Researcher: The target is a phospholipid-binding protein: MIERLDFVCPTIPEGGEFPLEHTGKGEDRSPEFFIKNLSPHARTLAITLEDLTHPLKKEFTHWLIWNLPASSYIKANISYGFEVADPQEARQGIAYGWHRYAGPKPPLGQNHKYRFTIYSLDCSLNLNRWTRKSKLLKAVEGHVLQKGQLTASFGNKKIWNQNSRPMMV

The starting minibinder is: QASPEEYRAAMARYDELLRERLALDAELDEVDEEIDRYKAMAGSSSAQEKLAELQAEQKRLSLIFFKVSRQIHNLEDFFNAQ

Structure prediction before any mutation:
Amino acid sequence: MIERLDFVCPTIPEGGEFPLEHTGKGEDRSPEFFIKNLSPHARTLAITLEDLTHPLKKEFTHWLIWNLPASSYIKANISYGFEVADPQEARQGIAYGWHRYAGPKPPLGQNHKYRFTIYSLDCSLNLNRWTRKSKLLKAVEGHVLQKGQLTASFGNKKIWNQNSRPMMV
Amino acid sequence: QASPEEYRAAMARYDELLRERLALDAELDEVDEEIDRYKAMAGSSSAQEKLAELQAEQKRLSLIFFKVSRQIHNLEDFFNAQ
């Protein structure tokens, strides 16, 4: 039985919209998170970001990070790289972001729904730089103490320009 | 700004790249499973040789996955500039 992890992102409320700073249309910074009920047995945290609306996959992965220290606070703007500069123990995988956070960037006229998942784990993980979502999810099996989710949307509200639609030539 | 024909060609290429990425993802899943299987059997030189081959294949396919993903990002930038 996995306990619910209660967390918030101050800039992205549940059911809300990504601000530009956390999207590929802006600065593409990873958001900060605050955990309210972190288990005293947690050793590390892991985060995934999934696009729930992607047409070819049920879920399309944007971000994978693991071995974050077990803290009630997760800082914004995690640096790029398999080996994270701060916090130094953290590692990032291969997703839509190559060893980095890569936020929403849907095509023109599309509104997509995205889900952050945070896991608290009873161990650290030994995963290499080629790690994708399936490998991370397999590695966390049997080690998850708590799991929480936050869902929000982002839409590219710019529509196809009428001048770019077929003009009879 | 792209012509309607250029835009349609870009969308077709984008769909192809998404399918290619999906196929690579499945192929890499199979390689990862084989790596795990051979790690569990580690103790003979033939198992160590096979493991090294699988790890080299994992790296090779992952770099192709990167290149495909980068092209997807580039097309998304193109679409967002229209």
């Amino acid at each position: 039985m996995i306990e619910r992890l209660d967390f918030v992102c101050p800039t992205i409320p549940e059911g809300g919209e990504f601000p530009l700073e956390h999207t590929g249309k802006g600065e593409d910074r990873s958001p900060e998170f605050f955990i309210k009920n972190l288990s005293p047995h947690a050793r590390t945290l892991a985060i995934t970001l999934e696009d729930l609306t992607h047409p070819l996959k049920k879920e399309f992965t944007h971000w994978l990070i693991w071995n974050l220290p077990a803290s009630s606070y997760i800082k914004a703007n995690i640096s790029y790289g398999f080996e994270v500069a701060d916090p130094q123990e953290a590692r990032q995988g291969i997703a839509y972001g190559w060893h980095r956070y890569a936020g929403p960037k849907p095509p023109l006229g599309q509104n997509h729904k995205y889900r952050f998942t945070i896991y608290s784990l009873d161990c650290s993980l030994n995963l290499n730089r080629w790690t994708r979502k399936s490998k991370l999810l397999k590695a966390v099996e049997g080690h998850v103490l708590q799991k929480g989710q936050l869902t929000a949307s982002f839409g590219n509200k710019k529509i196809w320009n009428q001048n770019s639609r077929p003009m009879m030539v | 700004q792209a012509s309607p024909e250029e835009y349609r060609a870009a969308m077709a290429r984008y769909d192809e790249l998404l399918r290619e990425r999906l196929a690579l993802d499945a192929e890499l899943d199979e390689v990862d499973e084989e790596i795990d299987r051979y790690k569990a059997m580690a103790g003979s030189s033939s198992a160590q040789e096979k493991l090294a081959e699988l790890q080299a294949e994992q790296k090779r396919l992952s770099l192709i996955f990167f290149k495909v993903s980068r092209q997807i990002h580039n097309l998304e930038d193109f679409f967002n500039a229209q």

Modeller: Every structure and every effect on binding discussed here is computed, and none is measured.

Researcher: The first candidate is H73S, in helix 2. The binder's H73 packs against the target's Y96 and hydrogen-bonds to its side chain and backbone. What happens?

Modeller: The substitution is predicted to be harmless, but no improvement, so the starting design remains the incumbent. Serine gives up Y96 and hydrogen-bonds to the target's K105. Elsewhere, binder Y14 and F79 settle against target P107, while binder Q58 loses its bond to target N128. Gains and losses may cancel.

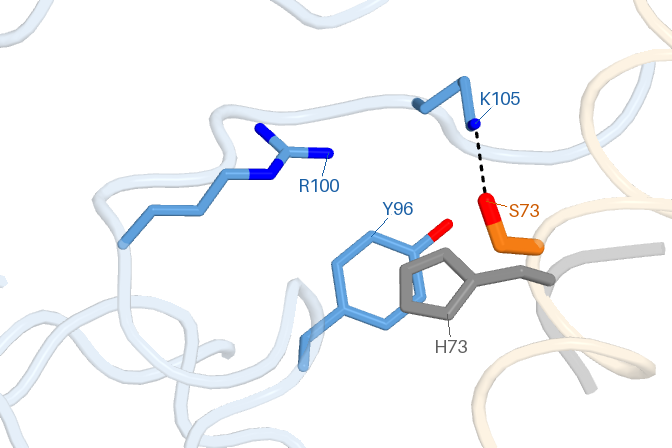
H73S near target Y96, R100 and K105, with the old side chain gray, the new one orange and target residues blue. Here and below, any dashes link polar atoms that lie close in one sampled model; the discussion ignores those that don't recur across predictions.

Researcher: What about R21E, D36Y and L63Y together? On the target, R21 rests against F60, D36 forms salt bridges with K135 and K138, and L63 lies against W130.

Modeller: This candidate is far inferior by the score. The model cannot place the binder with confidence, so its contacts cannot be read. Lost charge pairing or crowding by tyrosine could contribute, but no substitution can be singled out.

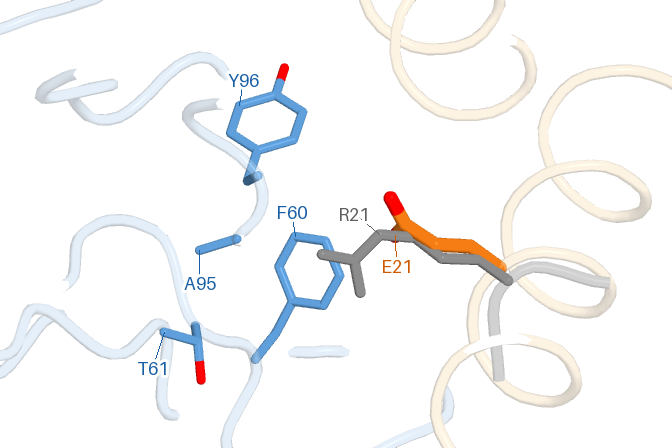
R21E with target F60, T61, A95 and Y96.

Researcher: Next come R21N in helix 1, with F66D and E76D in helix 2. R21 leans on target F60, F66 on target W98, and E76 both packs against and hydrogen-bonds to target Y96.

Modeller: The combination is expected to enhance affinity and becomes the incumbent. N21 only grazes F60, and D66 still meets W98. D76 keeps the Y96 contacts and adds one with target K105, which now also hydrogen-bonds to binder H73. A shorter acid may fit better beside that lysine, though the credit belongs to the set.

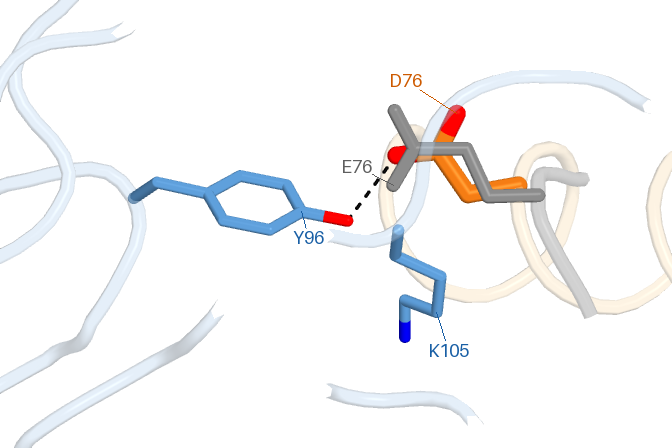
E76D with target Y96 and K105.

Researcher: And D29E? This helix 1 aspartate makes a salt bridge to target R132 and a hydrogen bond to target S134.

Modeller: It is predicted to diminish binding, and is dropped. Glutamate makes only glancing contact with either partner. The charge is unchanged, so the extra methylene probably carries the carboxylate out of position.

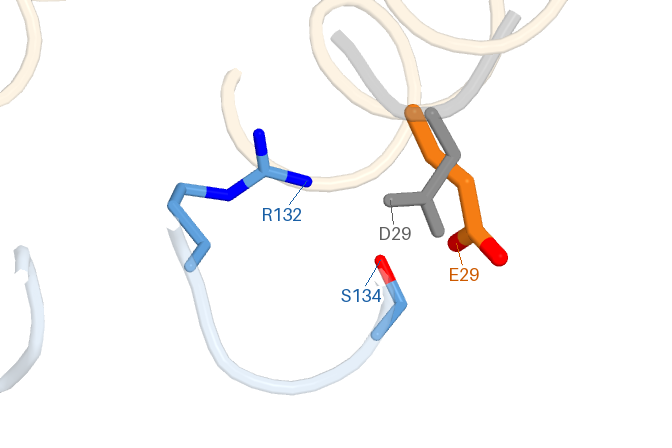
D29E with target R132 and S134.

Researcher: How does D77S fare? D77, in helix 2, forms a salt bridge with target K105.

Modeller: Affinity is expected to fall sharply, so D77 stays. Serine still hydrogen-bonds to K105, but a neutral hydroxyl is probably a poor replacement for a charge pair. Binder H73 also loses its bonds to the Y96 and K105 side chains, finding target R100 instead.

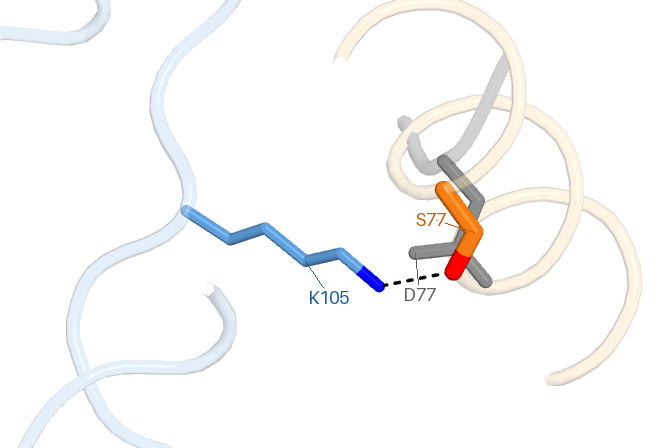
D77S with target K105.

Researcher: Now take L18H, K59D and D77E. On the target side, L18 sits against H54 and L56, K59 lies along W130, and D77 pairs with K105.

Modeller: Together they are predicted to be very harmful, and none is kept. H18 hydrogen-bonds to H54 and reaches target F60 but leaves L56. D59 hydrogen-bonds to W130, and E77 keeps the salt bridge. However, binder Q58 loses its bond to N128, and H73 its bond to K105. These mixed changes do not clearly explain so large a decline.

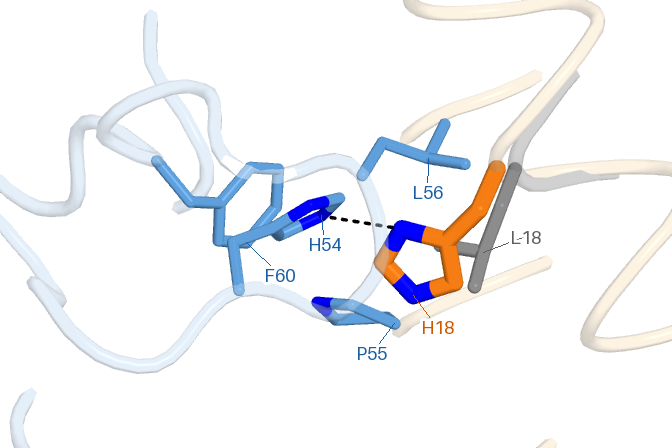
L18H with target H54, P55, L56 and F60.

Researcher: What of L18F, A26K and H73S? L18 touches target H54 and L56, A26 in helix 1 has no lasting partner, and H73 bonds to target Y96 and K105.

Modeller: The candidate is inferior by the score, and the incumbent stands. F18 extends its packing to target K57 and F60, while K26 finds no stable contact. S73 still touches Y96 and bonds to K105, but the hydrogen bonds to Y96 are gone. That loss could matter, as could added positive charge facing a basic surface, but neither is isolated here.

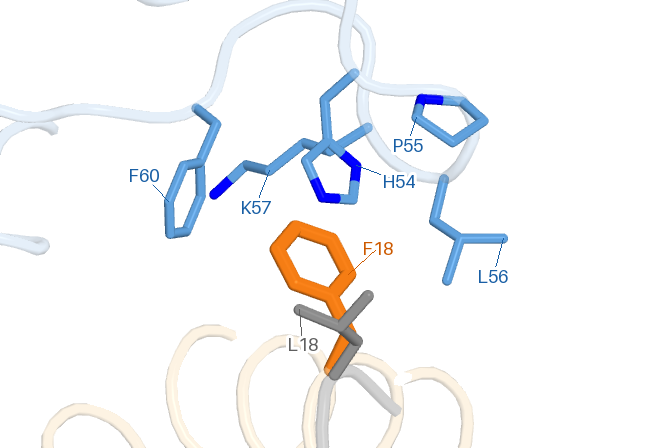
L18F with target H54, P55, L56, K57 and F60.

Researcher: Consider R8K, Q58K and N80L. R8, early in helix 1, brushes target M167 and V169. In helix 2, Q58 bonds to target N128 and packs on W130, while N80 touches target K25 and bonds to the backbone of P106.

Modeller: The set is predicted to diminish binding greatly and is discarded. K8 has no steady partner, K58 keeps only W130, and L80 shifts onto target K105. Neither lysine nor leucine has a side chain that accepts hydrogen bonds, so losing the amides at 58 and 80 is a plausible cause.

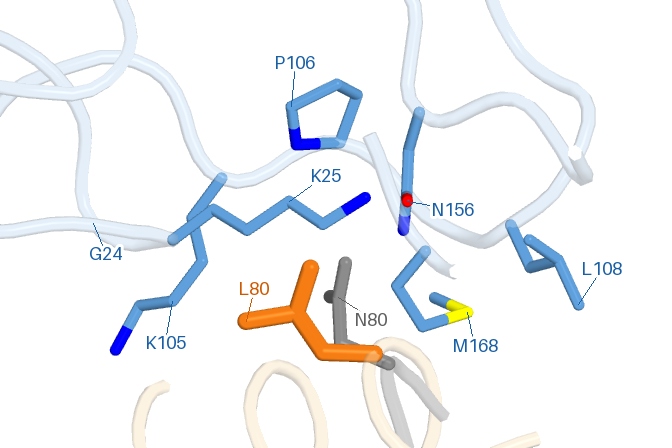
N80L with surrounding target residues, including K25, K105, P106 and N156.

Researcher: What does Q58E do alone, given the glutamine's bond to target N128 and its packing against W130?

Modeller: It is predicted to be harmless, with no gain to displace the incumbent. Both contacts survive, probably because glutamate has much the same shape and can still accept a hydrogen bond.

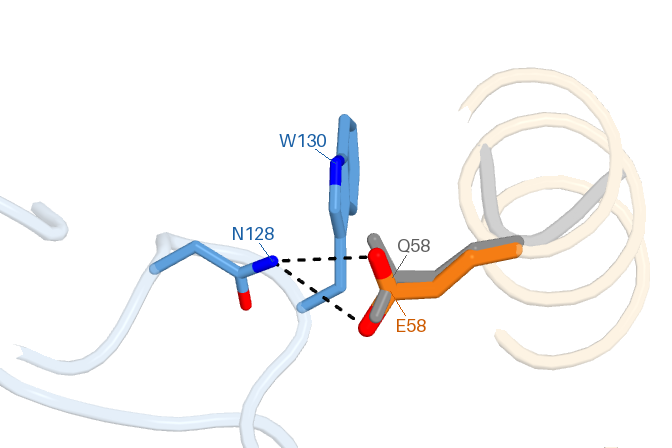
Q58E with target N128 and W130.

Researcher: And Q82R, in the loop at the binder's C-terminus, where glutamine just skims target L108?

Modeller: This is expected to reduce affinity, so Q82 stays. R82 gains a backbone hydrogen bond with target K158, which does not explain the result. A positive side chain near that lysine may cost more than the bond supplies.

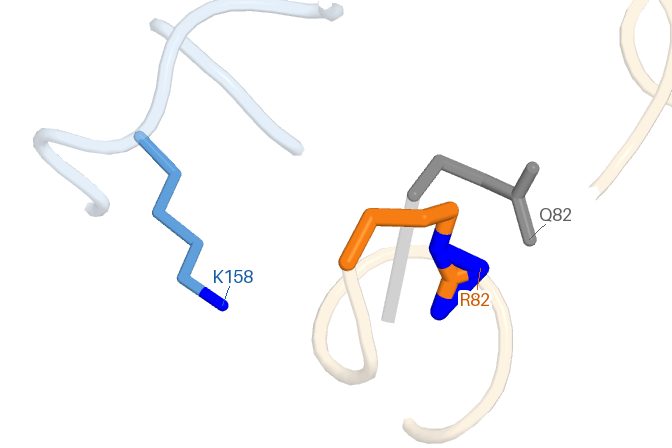
Q82R with target K158.

Researcher: Position 66 changes again in D66M. The aspartate currently lies against target W98.

Modeller: The candidate is about level by the score, and D66 is retained. Methionine packs against the same tryptophan. Since an acid and a nonpolar side chain do equally well, this contact seems to demand little specific chemistry.

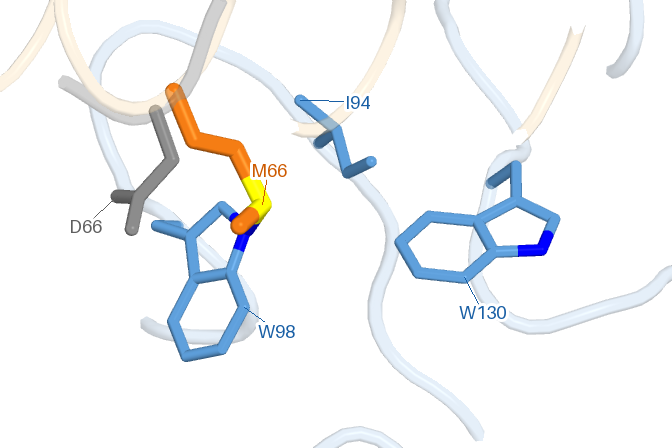
D66M with target I94, W98 and W130.

Researcher: What about R8K by itself? The arginine has only that faint contact with target M167 and V169.

Modeller: Predicted binding is essentially unchanged, as is the incumbent. Lysine makes no lasting contact, so the position looks peripheral. This points to Q58K, N80L or both as the likelier trouble in the earlier combination.

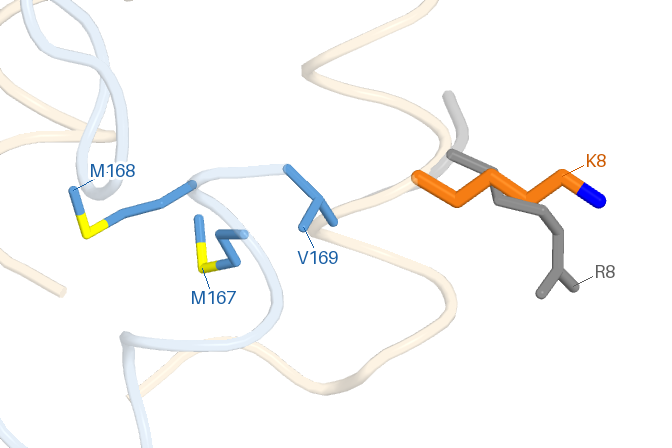
R8K with target M167, M168 and V169.

Researcher: Then D32N, in helix 1, where aspartate forms a salt bridge with target R132?

Modeller: It is predicted to be severely harmful and is not adopted. Asparagine scarcely reaches R132, and binder Q58 loses its bond to N128. The amide is nearly the size of the acid, so the missing negative charge is the likely cause.

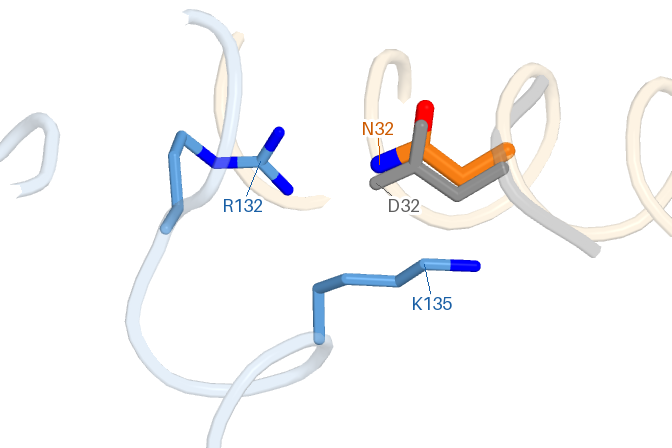
D32N with target R132 and K135.

Researcher: How does L18F do on its own? The leucine packs against target H54 and L56.

Modeller: It is predicted to boost binding, and this candidate becomes the incumbent. The ring keeps both contacts and adds target K57 and F60, while binder Y14 now packs against and hydrogen-bonds to H54. A broad, nonpolar ring seems to cover this patch more fully than leucine. The earlier decline alongside L18F therefore probably comes from A26K, H73S or their combined effect.

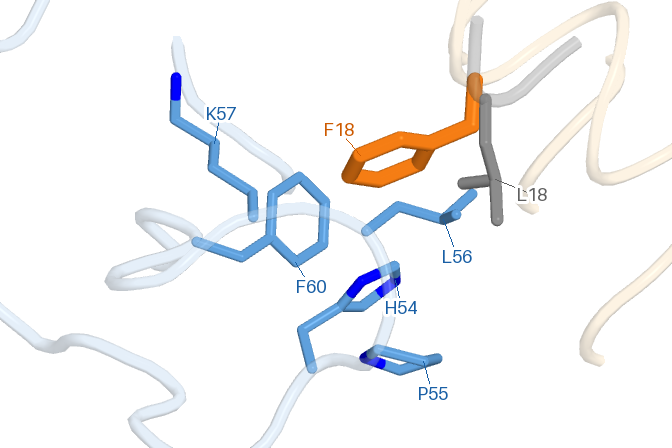
L18F with target H54, P55, L56, K57 and F60.

Researcher: Now D15L, D32Y and Q58L. D15, in helix 1, touches target L56, D32 pairs with target R132, and Q58 engages target N128 and W130.

Modeller: They are expected to reduce affinity greatly, so the incumbent holds. L15 still meets L56, and L58 keeps only W130. Y32 bonds to N128 and the W130 backbone and packs against target K135, but the salt bridge disappears. Binder L28 also loses its backbone bond with R132, and Y14 its packing on H54. Given D32N, removing the charge at 32 is a likely contributor, though the other substitutions may share the cost.

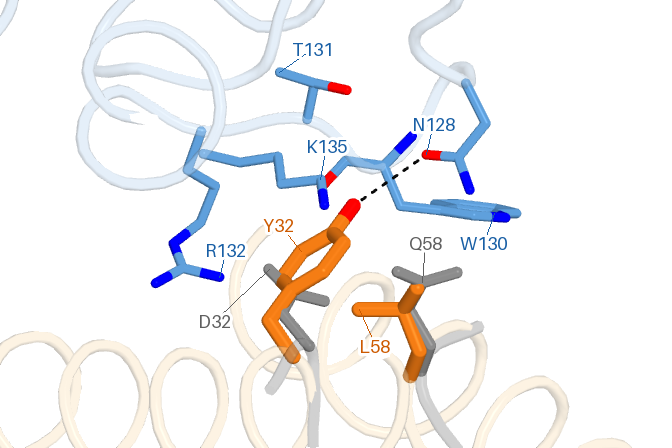
D32Y and Q58L with target N128, W130, T131, R132 and K135.

Researcher: Which design is best overall?

Modeller: The one carrying L18F, R21N, F66D and E76D. It is far superior to the start by the score, with a confidently predicted interface: QASPEEYRAAMARYDELFRENLALDAELDEVDEEIDRYKAMAGSSSAQEKLAELQAEQKRLSLIFDKVSRQIHNLDDFFNAQ

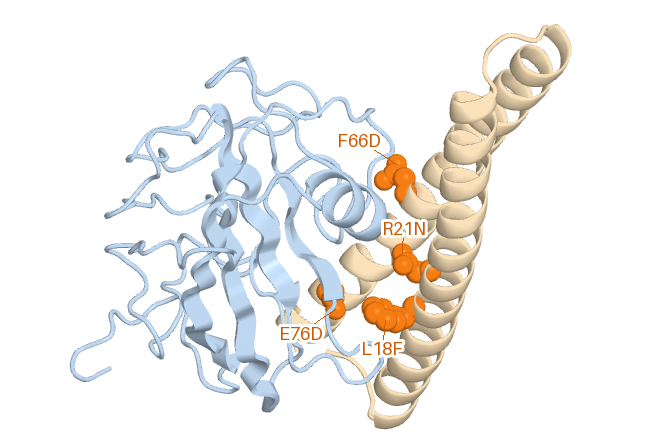
The whole final complex, with the target pale blue, the binder pale orange and side chains that differ from the start as orange spheres.

Researcher: So what does this target want from a binder?

Modeller: The predictions favor acids facing its basic residues. Binder D25, D29 and D32 surround target R132, D36 pairs with K135, and D77 with K105. Single substitutions argue for aspartate's length at 29 and for negative charge at 32 and 77.

They also favor phenylalanine at binder position 18, covering target H54, L56, K57 and F60. In helix 2, binder Q58, K59, S62 and L63 pack around target W130, H73 and D76 hydrogen-bond to target Y96, and N80 bonds to target N156. Position 58 accepts glutamine or glutamate, and positions 8 and 66 appear tolerant.

The changes to avoid, by these predictions, are neutralizing D32 or D77, lengthening D29 and placing arginine at 82. Losing the amides at 58 and 80 to lysine or leucine also looks risky, though that evidence comes only from combined substitutions.